The target was the type II secretion system protein GspF domain-containing protein from Lentisphaerota.

Target sequence: MNLPDKQQRNARFWRKFLRLTRGRVPVLRTLEVVAGEENDAAFRAVISSIKEAMEQGTSMSQALRKYPSEFSASVIELVGMAEKSGAWDEILREIVDGLSEGTFE

Starting nanobody, numbered sequentially along the chain: EVQLVESGGGLVQPGGSLRLSCVGSGRTSSIIFMGWYRQAPGQEPEFLARIFRRGFAEYADSVKGRFTISRDLAKSTVYLQMDYLKPEDTAVYYCNAFLSPGGANAWGQGTQVTVSS

Structure prediction before any mutation:
């Protein structure tokens, strides 16, 4: 997968995540839904692994750190901030906008 | 590279106000948010406030209601309005920027704020 396709897939992932969070869907259910909709088998396995780690008590930001080729350091830190503050909608919007515009590149 | 330059520090009486400014230059398109920390002698650095590009702001509990962060995106500038200042607010105030995609931080050199009668 080349870089533009990976960037587009990552933007789609976070956009779905934002949409479900705005719908008040719990994070584990969100990951389950997004994994079920993911056509790329390798990325689907990454999402499932994150969900499994969180089921065992790992924070989402900590689970993402296992996949640095999929999630940039800045995105991971923003997720950590959302976990601490609870400001998921606001911070997810920053992530989605940055990935869509290429400013996180 | 992003460079940050603070200004607006100084001596002020208890109960007074100051407005700090921080101007960013360089690759400012990489800035995710800008904010302020402070450090008093012998103390750990303390987070005060940050503001994201979309205008979302977060504050430390210790300064909520007294400090206000704002920004001018066109000028890559962030401001910290500090009201009802107390002697305990005496510190060096640092501007900070959080950068994409590597998650690095840029820091200014700091500006001294002294609150005393």
């Amino acid at each position: 997968m080349n870089l533009p396709d990976k960037q587009q897939r990552n933007a789609r992932f976070w956009r779905k995540f934002l949409r479900l969070t705005r719908g008040r869907v719990p994070v584990l259910r969100t990951l389950e839904v997004v994994a079920g909709e993911e056509n790329d088998a390798a990325f689907r396995a990454v999402i499932s692994s994150i969900k499994e780690a969180m089921e065992q008590g790992t924070s989402m930001s900590q689970a993402l750190r296992k996949y640095p080729s999929e999630f940039s350091a800045s995105v991971i830190e923003l997720v950590g901030m959302a976990e601490k503050s609870g400001a998921w909608d606001e911070i997810l919007r920053e992530i989605v906008d940055g990935l869509s515009e290429g400013t996180f590149e | 590279e992003v460079q940050l330059v603070e200004s607006g520090g100084g001596l002020v009486q208890p109960g007074g106000s100051l407005r700090l400014s921080c101007v960013g230059s360089g690759r400012t398109s990489s800035i995710i948010f800008m904010g302020w920390y402070r450090q008093a002698p012998g103390q750990e650095p303390e987070f005060l406030a940050r503001i994201f590009r979309r205008g979302f702001a977060e504050y430390a509990d210790s300064v909520k209601g007294r400090f206000t962060i704002s920004r001018d995106l066109a000028k890559s500038t962030v401001y910290l309005q500090m009201d009802y200042l107390k002697p305990e607010d005496t510190a060096v105030y640092y501007c900070n920027a959080f950068l994409s995609p590597g998650g690095a931080n840029a820091w200014g050199q700091g500006t001294q704020v002294t609150v005393s009668s």

All structures were computed, and each change in binding reflects how a predictive model rated the variant's interface, not a measurement.

The first step, Arg54Tyr in the binder's CDR2, was predicted to impair binding severely. Arg54 had formed a salt bridge with target Asp97 and a backbone hydrogen bond to Glu94, while lying against the like-charged Arg93. The tyrosine variant could not be placed reliably, suggesting that a positive charge suited this mostly acidic patch. The starting sequence remained the working design.

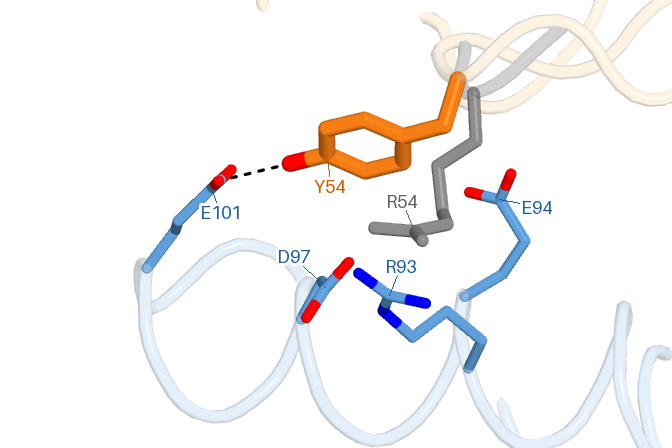
Arg54Tyr, with the old side chain in gray, the new one in orange and target Arg93, Glu94, Asp97 and Glu101 in blue. Here and below, any dashes link polar atoms that lie close in one sampled model; the description keeps to bonds found in a majority of the models.

Ser100Met in CDR3 scored below the working design and was dropped. Serine had hydrogen-bonded to the backbone of target Thr103 and rested against Phe104. Methionine contacted target Ser74 and Phe104 but lost that bond, and binder Pro101 lost its backbone-to-backbone bond with Ser74. The longer side chain may have displaced the loop.

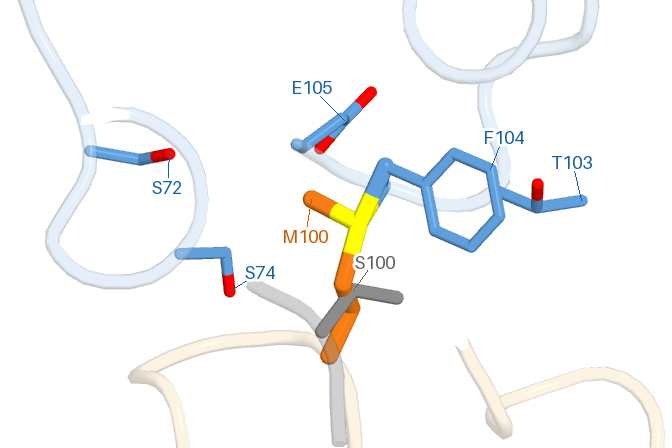
Ser100Met beside target Ser74, Thr103 and Phe104.

Gly103Leu, also in CDR3, was computed to be strongly unfavorable. Glycine had only grazed target Ala73 and Ser74, and with leucine no dependable binding mode emerged. There was probably too little room for a large, branched side chain against this helix.

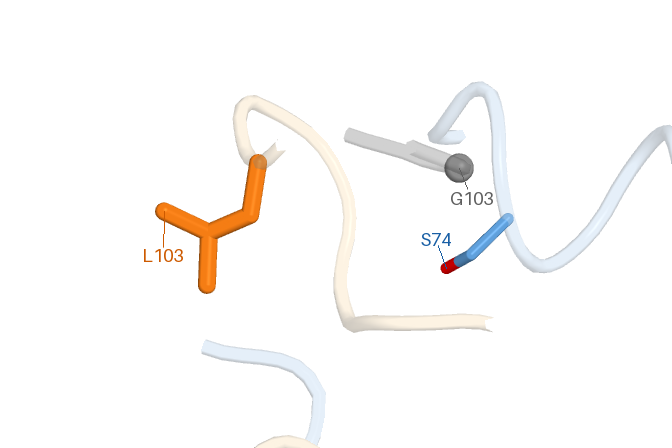
Gly103Leu laid onto the working design's pose, with target Ser74.

The paired CDR2 replacements Arg50Tyr and Phe52Glu scored far below the working design. Arg50 had lightly touched target Met81, and Phe52 had lain against target Glu94. The variant's position was uncertain. Repulsion between the new glutamate and Glu94 was a plausible cause, although the two replacements could not be judged separately.

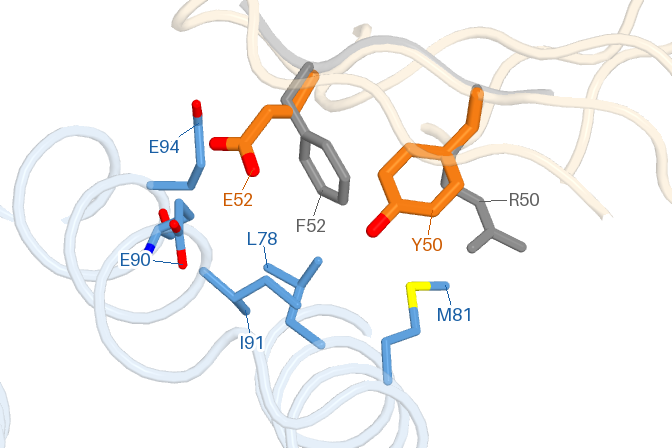
Arg50Tyr and Phe52Glu laid onto the working design's pose, with target Leu78, Met81, Glu90 and Glu94.

Ile32Phe in CDR1 was predicted to impair binding. The ring kept isoleucine's contacts with target Leu78 and Phe104 and added Glu94 and Thr103, and gains elsewhere included a salt bridge from binder Arg53 to target Glu101. However, binder Phe98 and Ser100 lost their packing against target Leu78 and Phe104, respectively, and Pro101 lost its backbone pairing with target Ser74. The extra bulk appeared to unseat CDR3.

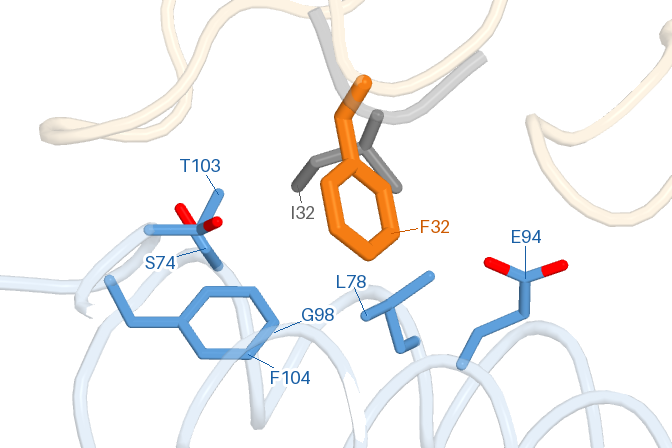
Ile32Phe among target Leu78, Glu94, Thr103 and Phe104.

Combining Ser29Arg in CDR1 with Phe56Ser in CDR2 was computed to be unfavorable. Ser29 had brushed target Thr103, whereas arginine found no stable partner. Phe56 had covered target Ala87 and Glu90, but serine scarcely reached Glu90. Binder Phe33 and Phe52 gained packing, while Ile32 came away from target Leu78 and Phe104. Removing the ring may have shifted the interface, though this step did not isolate it.

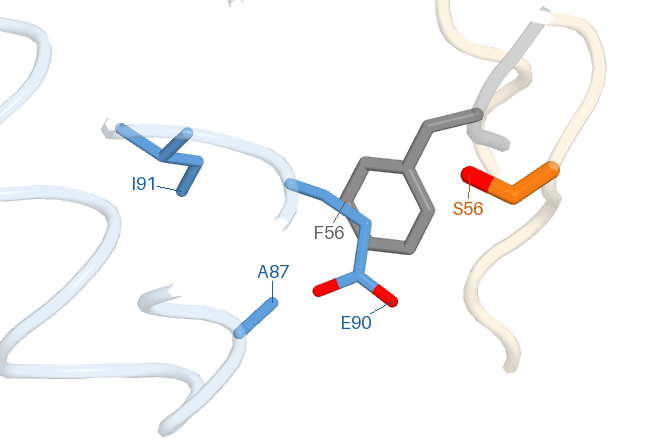
Phe56Ser beside target Ala87, Glu90 and Ile91.

Glu58Asp in CDR2 together with Phe98Leu in CDR3 was predicted to impair binding greatly. Glu58 had hydrogen-bonded to target Ser85, and Phe98 had spanned target Ser74, Glu77 and Leu78. No trustworthy complex was obtained. Both replacements were chemically conservative, but either smaller side chain might have fallen short of its partners.

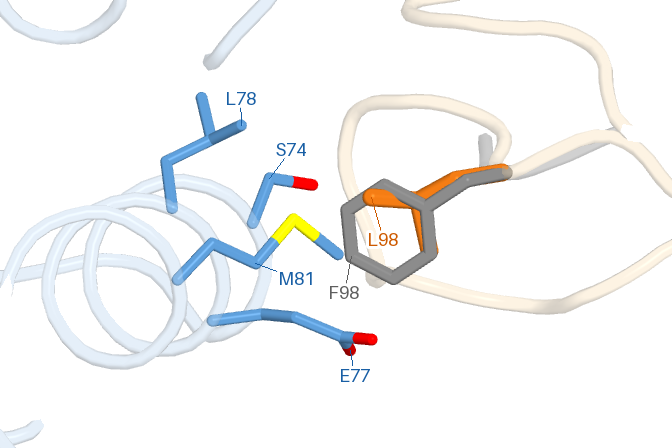
Phe98Leu with target Ser74, Glu77, Leu78 and Met81.

Phe52Lys scored far below the working design, which was still the starting nanobody. Lysine could in principle have paired with target Glu94, where the ring had rested, yet the variant had no well-defined placement. With charges of both signs faring poorly, this position seemed to need a broad nonpolar surface.

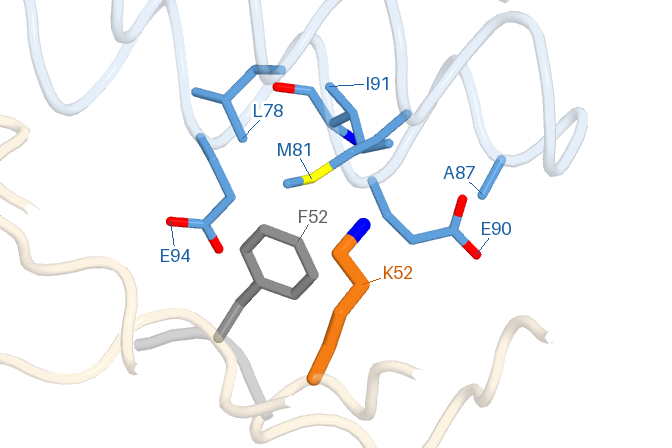
Phe52Lys among target Leu78, Met81, Ile91 and Glu94.

Glu58Met with Gly103Ala was predicted to improve binding, and both entered the working design. Methionine gave up the hydrogen bond to target Ser85 and kept only a glancing contact. Alanine settled against target Ala73 and made a backbone hydrogen bond to Ser74. Binder Leu99 and Ser100 also gained hydrogen bonds to Ser74, and binder Arg53 formed a salt bridge with target Glu101. A methyl group may have fitted where leucine had not, but the gain could not be assigned to either replacement alone.

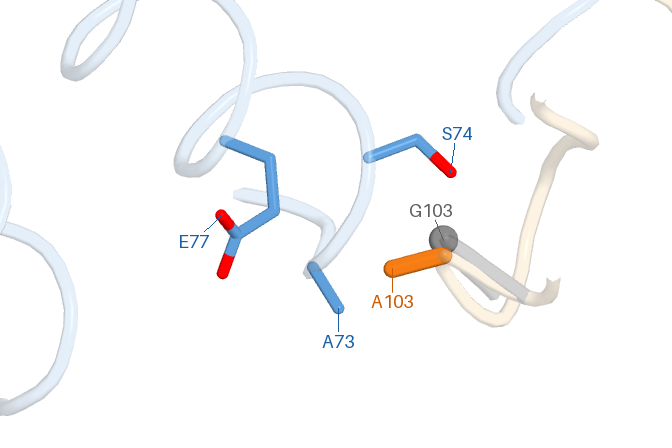
Gly103Ala beside target Ala73, Ser74 and Glu77.

Ser100Ala scored above the new working design and was carried forward. Alanine stayed against target Thr103 and Phe104 without serine's hydrogen bonds to Ser74 and Thr103. Binder Leu99 and Ala103 also lost their backbone bonds to target Ser74, but Ala103 now packed against that residue, and Pro101 against target Phe104. A close fit apparently mattered more here than the hydrogen bonds.

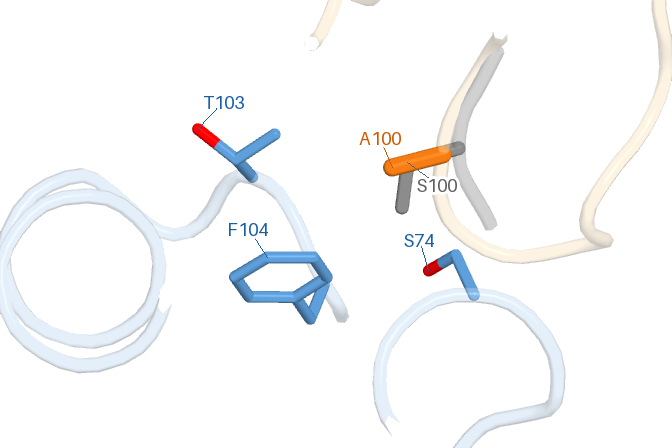
Ser100Ala with target Ser74, Thr103 and Phe104.

The next step, Arg54Ser with Ala100Gly, was computed to be highly unfavorable. It removed both the charge that had paired with target Asp97 and the methyl group that had met target Thr103 and Phe104. The binder could no longer be positioned with confidence. Either loss, or added flexibility in CDR3, could have been responsible.

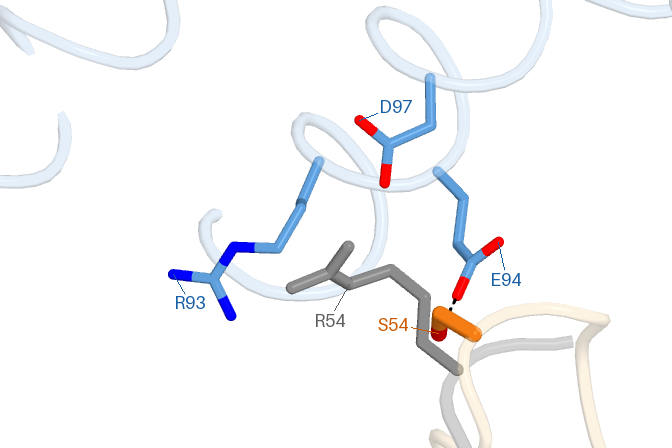
Arg54Ser beside target Arg93, Glu94 and Asp97.

Arg53Gln and Phe56Asp together scored far below the working design. Arg53 had supplied the salt bridge to target Glu101 and a hydrogen bond to Thr103, while Phe56 had lain over target Ala87 and Glu90. No reliable arrangement was found, perhaps because the pair made CDR2 more negative opposite an acidic surface.

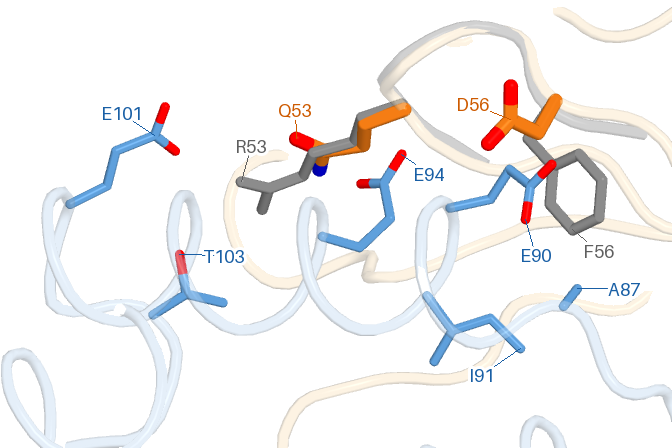
Arg53Gln and Phe56Asp laid onto the working design's pose, with target Ala87, Glu90, Glu101 and Thr103.

Arg53Asp with Met58Leu was predicted to impair binding severely, and the geometry of the complex became uncertain. Met58 had made only marginal contact with target Ser85. Reversing the charge facing target Glu101 was therefore the likelier cause, although an effect of leucine was not excluded.

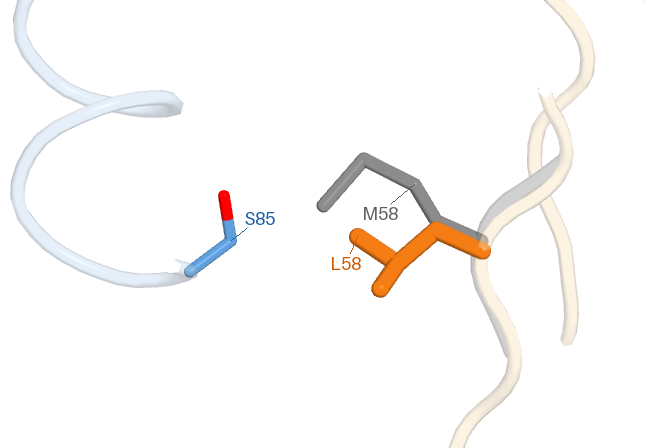
Met58Leu laid onto the working design's pose, with target Ser85.

Gly102Asp in CDR3 was computed to be favorable and joined the working design. Glycine had skimmed target Ala73, and aspartate touched Ala73 and Ser74 only lightly. Binder Pro101 gained a backbone-to-backbone hydrogen bond with Ala73, while Arg54 lost its packing against target Asp97 but kept the salt bridge. The aspartate's own contacts did not explain the gain, which may have come from a change in loop shape.

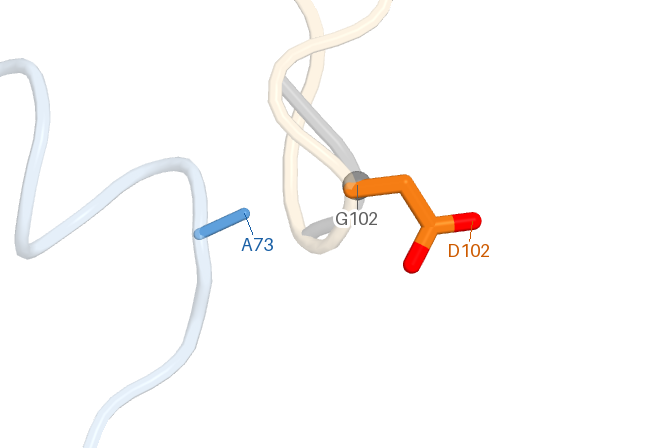
Gly102Asp next to target Ala73.

Phe52Arg combined with Phe98Ser scored far below the working design. By then Phe52 lay against target Leu78 and Glu94, and Phe98 against target Ser74, Glu77 and Leu78. The variant had no convincing binding mode, probably because polar side chains could not replace the aromatic cover around Leu78. Their separate effects were unresolved.

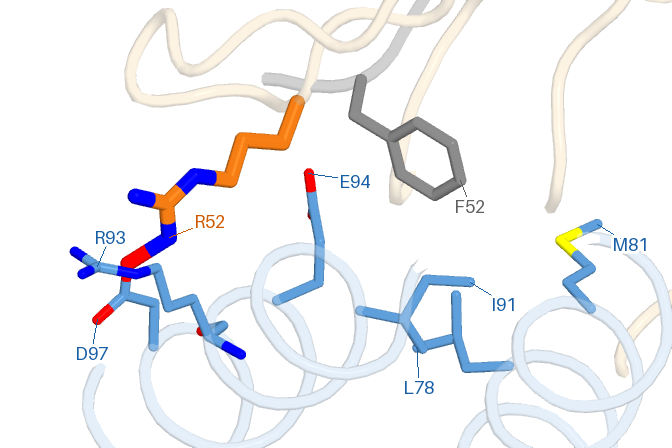
Phe52Arg among target Leu78, Met81, Ile91 and Glu94.

Pro101Phe was predicted to impair binding greatly. Pro101 had made backbone hydrogen bonds with target Ala73 and Ser74 and rested against Phe104, whereas phenylalanine only brushed target Ser74 and Glu105. Contacts gained by binder Arg54 and Ala100 did not compensate. Proline's rigid ring likely held the loop in a shape suited to backbone pairing.

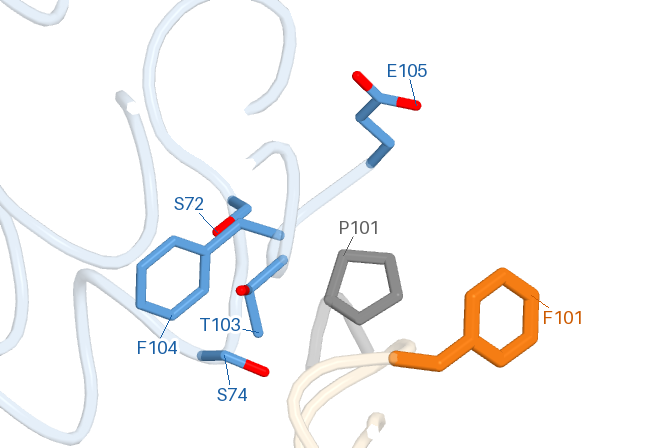
Pro101Phe with target Ser74, Phe104 and Glu105.

Phe56Leu was computed to be unfavorable and was not kept. Leucine preserved the packing against target Glu90 but not Ala87. Binder Arg53 also lost its hydrogen bond to target Thr103, and Phe98 its packing against target Leu78. Hydrophobicity alone seemed insufficient without the reach of the ring.

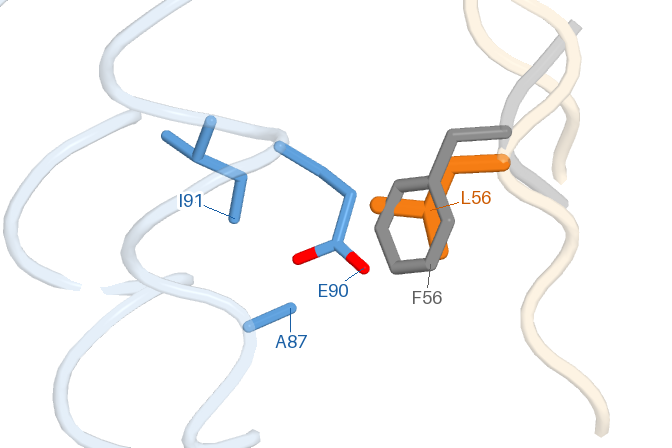
Phe56Leu beside target Ala87, Glu90 and Ile91.

The best design carried Glu58Met, Ser100Ala, Gly102Asp and Gly103Ala. It scored far above the starting nanobody, and its interface was predicted with confidence.

Final sequence: EVQLVESGGGLVQPGGSLRLSCVGSGRTSSIIFMGWYRQAPGQEPEFLARIFRRGFAMYADSVKGRFTISRDLAKSTVYLQMDYLKPEDTAVYYCNAFLAPDAANAWGQGTQVTVSS

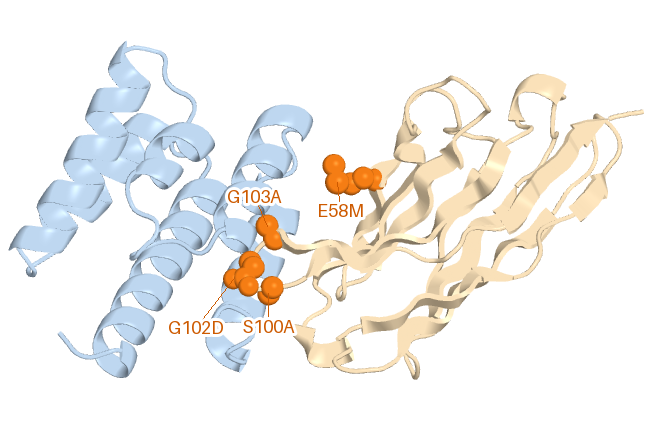
The final complex, with the target in pale blue, the binder in pale orange and the side chains that differ from the start as orange spheres.

Overall, the predictions favored a binder with a nonpolar center, in which Ile32, Phe33, Phe52 and Phe98 surrounded target Leu78, while Phe56 covered target Ala87 and Glu90. They favored keeping arginine at binder positions 53 and 54, opposite target Glu101 and Asp97, although position 53 was changed only alongside other replacements. In CDR3 they favored a compact loop against target Ala73, Ser74 and Phe104, with alanine at 100, proline at 101 and aspartate at 102. Binder Ala103 and Met58 were supported only as a pair. The predictions argued against added bulk at binder positions 32, 100, 101 and 103, charge at 52, smaller side chains in place of the interface rings, and loss of positive charge facing the target's acidic residues.